# Side-chain changes in a minibinder against translation initiation factor IF-1

The target was translation initiation factor IF-1 from a Verrucomicrobiota bacterium.

Target sequence: MSREDAIKVEGLIVEVLKANLFRVELANRHRLVAHVAAKARSTQLRFSPGDKVTVEMSPYDLSKGRITAEKSF

Starting binder: NEEFEENEEADEALVGQMPGLGELYRRYSPRDRRRVRRYIRVIRRYGTEEEVREVEELIRIFNTPYSVFMVIEDYYEFIAERVAAAQ

Backbone model:
Amino acid sequence: MSREDAIKVEGLIVEVLKANLFRVELANRHRLVAHVAAKARSTQLRFSPGDKVTVEMSPYDLSKGRITAEKSF
Amino acid sequence: NEEFEENEEADEALVGQMPGLGELYRRYSPRDRRRVRRYIRVIRRYGTEEEVREVEELIRIFNTPYSVFMVIEDYYEFIAERVAAAQ
């Protein structure tokens, strides 16, 4: 398994499920469940509905992903 | 510094103690099983109780080989970096 195969996409947070778990909607209207990367949680970044985030997804499970701390400037 | 490489049985026991991980573990390649054993050892030895609970919950929620591997690797990398910085 390698994260190098991961698909990087942008999406909008549409629902807070838990403190580190969010539902994200992509540009094509598809939704996935993403956890916040452990490093991003340690930096106290907070995410709310409407926030634009980068999600790393596996090509083998498109319903799950990982939110990174990277933000567009 | 321990030269002992005979921790594989103990490491497999640690994997089996993580709820839901034992079944997924059998679906990994031999190389990825070795990685998961190492990752779980570091998480269990150096992770906080909260971090371990978070991993256990995410394993249950994501419950597929690839997604769970990514979660375990994410927490391993974070915890290992913290351990390295504290030396």

Every structure and every effect on binding described here was predicted by computation, not measured.

## M70→I

Given M70→I, the design was expected to bind about as well as the baseline, which at this point was the starting binder. In helix 5, methionine and the shorter, branched isoleucine both rested against target R3, so either hydrophobic shape seemed adequate. M70 was kept.

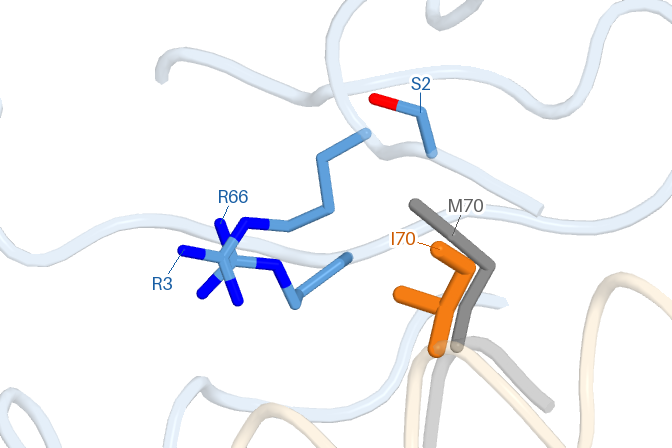
M70→I near target S2, R3 and R66, with the old side chain gray, the new one orange and target residues blue. Dashes in these pictures mark polar contacts in a single prediction; the discussion ignores those that don't recur across predictions.

## E77→F

When E77→F was introduced, the predicted verdict for binding was impairment. The helix 5 glutamate had formed a salt bridge with target R3, whereas phenylalanine found no lasting contact. The change probably gave up a charge pair for nothing in return, and E77 stayed.

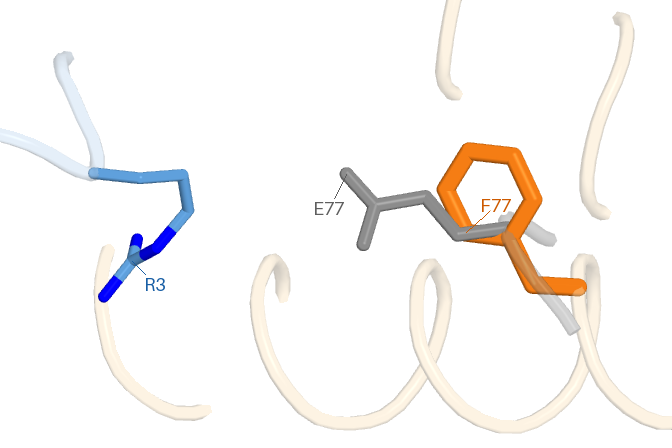
E77→F with target R3.

## Y75→F

With Y75→F applied, predicted binding was enhanced. Both rings lay against target A38 from helix 5. Elsewhere, binder E54 gained packing against target R41, and binder M70 left target R3. A ring without a hydroxyl may have suited the nonpolar alanine better, though the unchanged contact did not establish that. This design became the baseline.

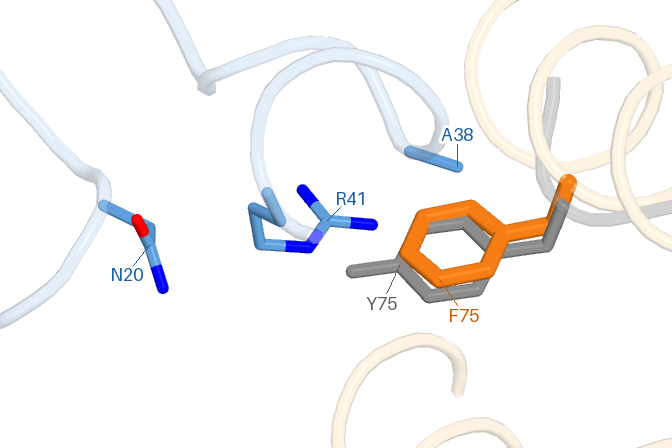
Y75→F with target N20, A38 and R41.

## F62→Y

Next, F62→Y was examined, and modelled binding was strengthened by it. In helix 4, tyrosine preserved phenylalanine's packing against target L21, H35 and K64. It also hydrogen-bonded to the H35 side chain and to the backbone of target H35 and G65. The hydroxyl plausibly found polar partners on these strands without disturbing the ring's fit.

Binder E50 also gained a salt bridge with target R41, and binder M70 settled against target K64 and G65, while binder S67 lost its hydrogen bond to target D61. Y62 joined F75 in the baseline.

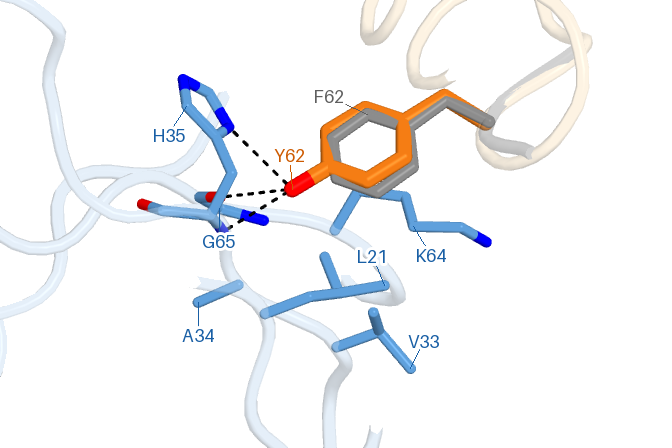
F62→Y with target L21, V33, A34, H35, K64 and G65.

## T64→R

When T64→R was applied to the binder, predicted binding stayed flat. This loop threonine had hydrogen-bonded to target D61, and arginine replaced that bond with packing and a salt bridge. Binder S67 regained its bond to D61, and binder E54 paired with target R41. Surface charge pairs compete with water, which may explain the lack of benefit. T64 was retained.

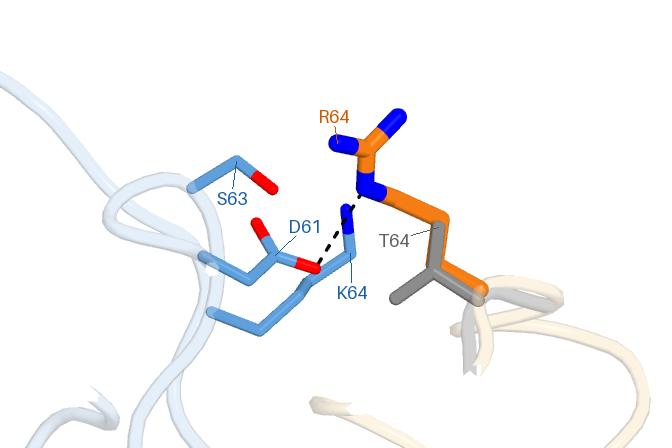
T64→R with target D61, S63 and K64.

## E57→L

Given E57→L, the design was expected to equal the baseline in binding. The helix 4 glutamate had formed a salt bridge with target K18, and leucine packed against that lysine instead. Lysine offers a hydrocarbon stem as well as a charged tip, so the two interactions may have been interchangeable. The baseline kept E57.

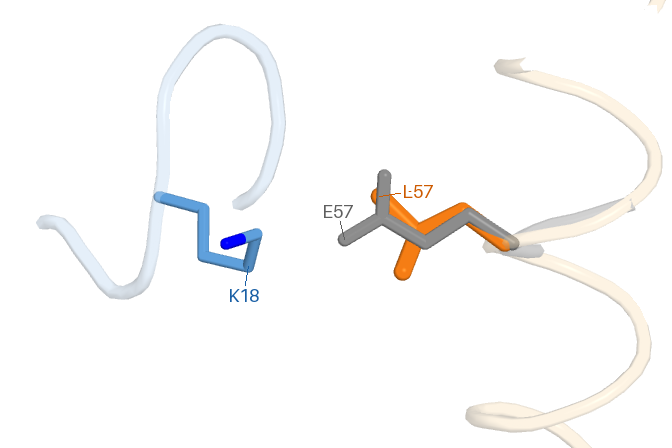
E57→L with target K18.

## V71→I

When V71→I was introduced, the computed verdict for binding was severe impairment. The helix 5 valine had only grazed target H35, while isoleucine packed against it. Binder Y66 gained contacts with target S58 and the backbone of target S2. However, binder Y62, S67 and E50 lost their contacts with target L21, K64 and R41, respectively. The extra carbon may have crowded H35 and shifted the binder. V71 stayed.

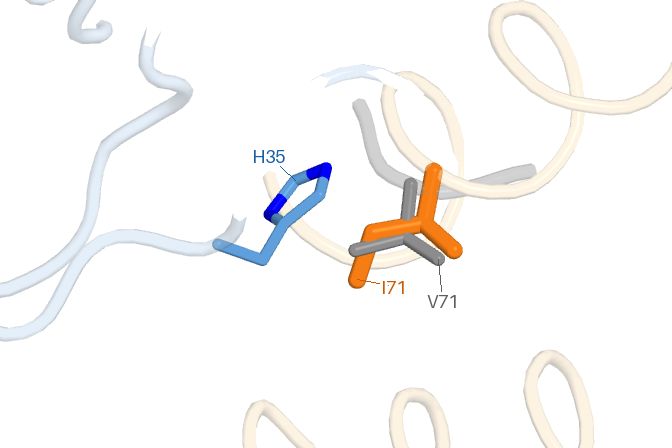
V71→I with target H35.

## Y62→N

With Y62→N applied, predicted binding was sharply reduced. Asparagine packed against target K64 and made a backbone hydrogen bond with it, but tyrosine's contacts with target L21, H35 and G65 vanished. Binder D74 also lost its hydrogen bond to H35, and E54 replaced E50 as the binder's salt-bridge partner for target R41. Polarity without the ring's reach and bulk seemed insufficient, and Y62 was kept.

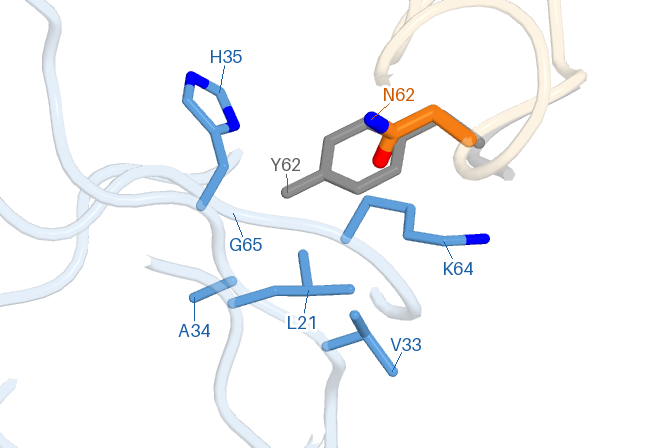
Y62→N with target L21, V33, A34, H35, K64 and G65.

## D74→P

Here D74→P was examined, and predicted binding was greatly diminished by it. From helix 5, the aspartate had hydrogen-bonded to target H35 and the backbone of target A38, packed against target A37 and R66, and formed a salt bridge with R66. With proline, the binder could not be placed reliably on the target. Losing the carboxylate and distorting the helix were both plausible causes, and this design could not separate them. D74 remained.

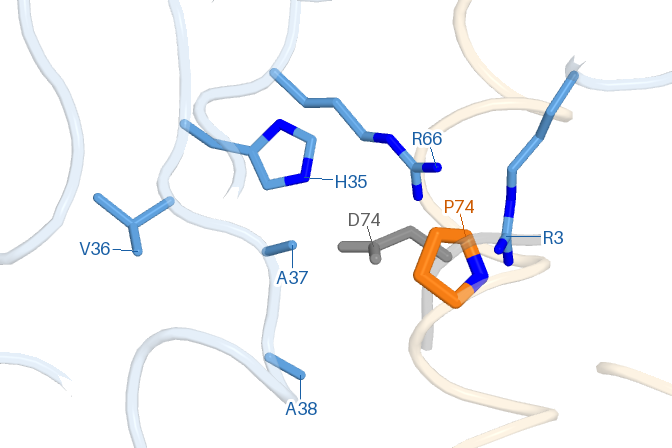
D74→P with target R3, H35, V36, A37, A38 and R66.

## E73→W

When E73→W was applied, modelled binding held level. In the baseline, this helix 5 glutamate simply lay against target R3, while tryptophan reached both R3 and target R66. Aromatic rings can pair well with arginine, but any gain may have been offset by removing a negative charge from this basic patch. The change was not adopted.

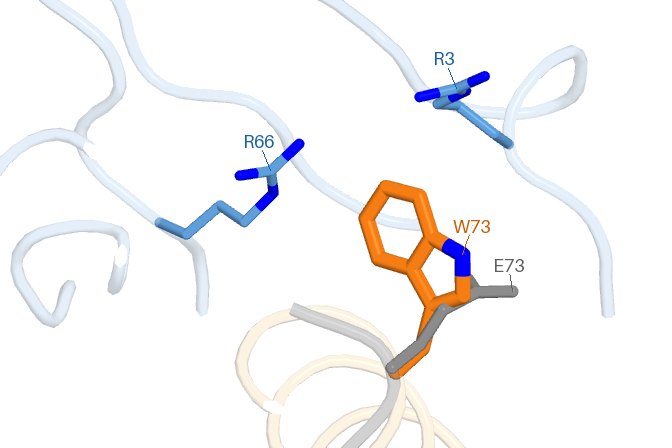
E73→W with target R3 and R66.

## Y62→P

Given Y62→P, the design was expected to fall far short of the baseline in binding. Tyrosine's packing and its hydrogen bonds to target H35 and G65 disappeared, leaving only a backbone hydrogen bond with target K64. Binder M70 lost its packing against K64, although binder T64 gained packing against target D61. As with asparagine, the missing ring was the likely cause, and proline may also have strained helix 4. Y62 stayed.

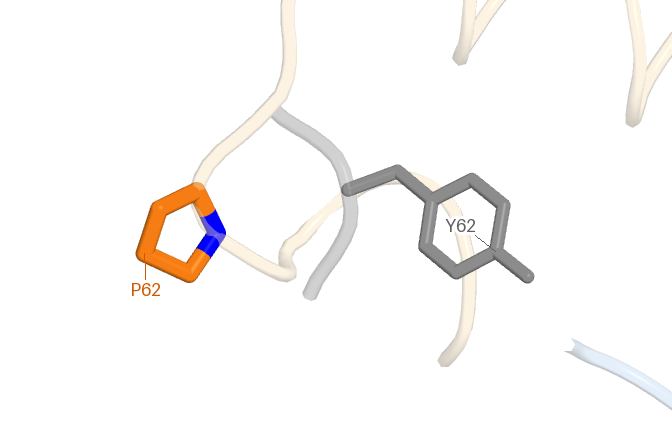
Y62→P, with the old binder laid onto the new pose and no target residue close enough to be drawn.

## Y66→A

When Y66→A was introduced, the predicted verdict for binding was improvement. The binder's helix 5 tyrosine had rested against target M1 and Y60, whereas alanine touched only Y60. The contacts did not explain the gain. One possibility was that a compact residue fitted more easily beside these target loops. A66 entered the baseline alongside Y62 and F75.

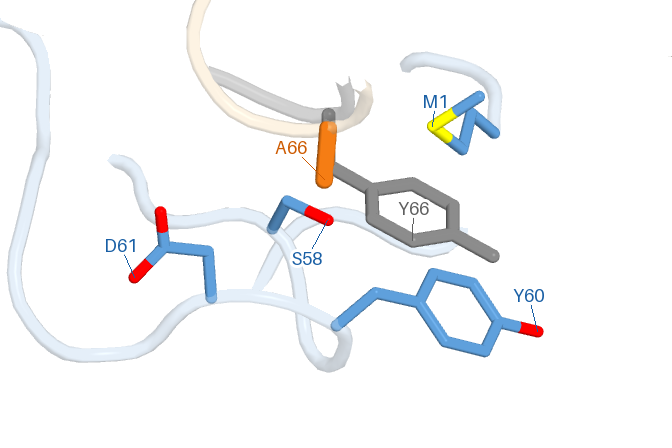
Y66→A with target M1, S58, Y60 and D61.

## A66→P

With A66→P applied, predicted binding was maintained. Proline kept alanine's contact with target Y60 and added packing against target D61. The position lay at the start of helix 5, where proline is usually tolerated because its missing amide hydrogen is not needed for helical bonding. The result fitted a preference for compact residues, and A66 was retained.

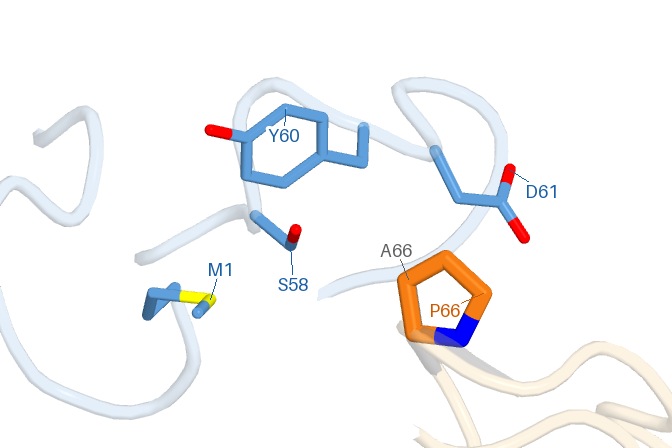
A66→P with target M1, S58, Y60 and D61.

## E57→Y

Here E57→Y was examined, and computed binding was essentially unaffected by it. The glutamate by now only brushed target K18, while tyrosine packed against K18 and target L21. Binder I61 and Y62 both lost their contact with L21, so the new ring seemed to redistribute packing rather than add to it. E57 stayed.

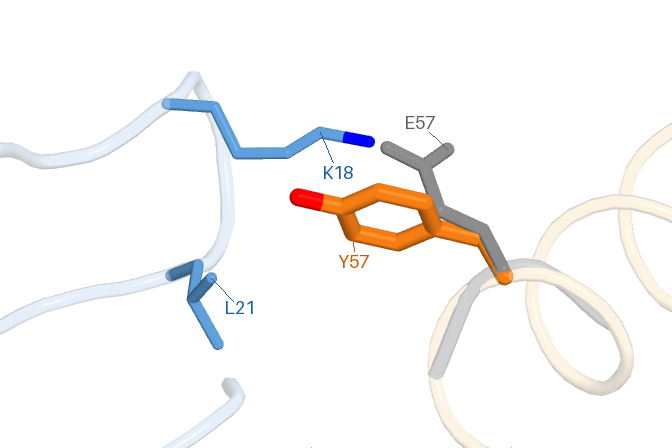
E57→Y with target K18 and L21.

## L58→A

When L58→A was applied to the binder, predicted binding went down steeply. The helix 4 leucine had lain against target H35, but alanine held no steady contact, and binder E50 lost its salt bridge with target R41. Truncation probably left a gap beside the histidine and may have loosened the binder's own packing. L58 was kept.

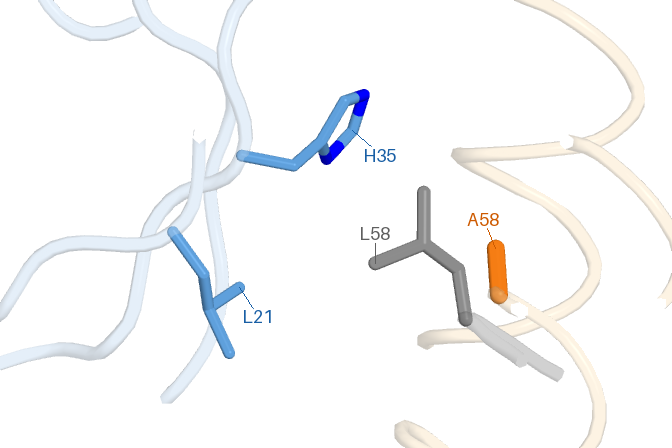
L58→A with target L21 and H35.

## D32→T

Given D32→T, the design was expected to match the baseline in binding. The helix 3 aspartate had been only marginally in touch with target M1, and threonine made no persistent contact. The position appeared peripheral to this interface, and the baseline stood.

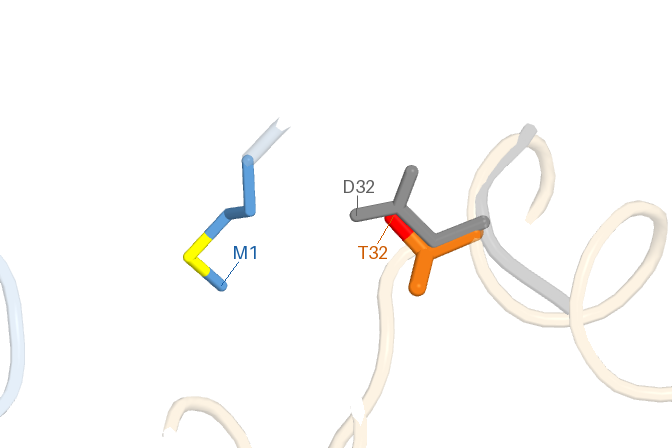
D32→T with target M1.

## The resulting binder

The best design carried F62→Y, Y66→A and Y75→F. It was predicted to bind far better than the starting binder, and its modelled interface was a confident one.

Final binder: NEEFEENEEADEALVGQMPGLGELYRRYSPRDRRRVRRYIRVIRRYGTEEEVREVEELIRIYNTPASVFMVIEDFYEFIAERVAAAQ

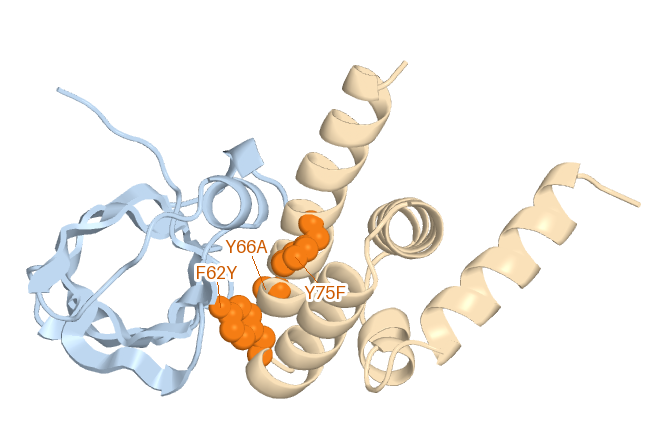
The whole final complex, with the target pale blue, the binder pale orange and side chains that differ from the start as orange spheres.

## What this target wants from a binder

The predictions favored a close fit around target H35, supplied by binder helices 4 and 5. Tyrosine was preferred at binder position 62, where it combined ring packing with hydrogen bonds to the target's strands. Leucine at 58 provided hydrophobic bulk against H35, while valine suited 71 better than the larger isoleucine.

Acidic side chains were favored opposite the target's arginines, with binder E77 facing R3 and binder D74 facing R66 while also bonding to H35 and the A38 backbone. D74 was compared only with proline. Phenylalanine was preferred to tyrosine at binder position 75, against target A38, and a compact residue did best at binder position 66, beside target Y60.

Binder E50 and E54 also paired with target R41, and binder I61, S67, F69 and F78 added packing, but these positions were never varied. Binder positions 32, 57, 64, 70 and 73 tolerated the alternatives tried without predicted gain, even when contacts were added.

The predictions argued against removing the ring at 62, trimming 58, enlarging 71, placing proline at 62 or 74, and trading the charge at 77 for an aromatic ring.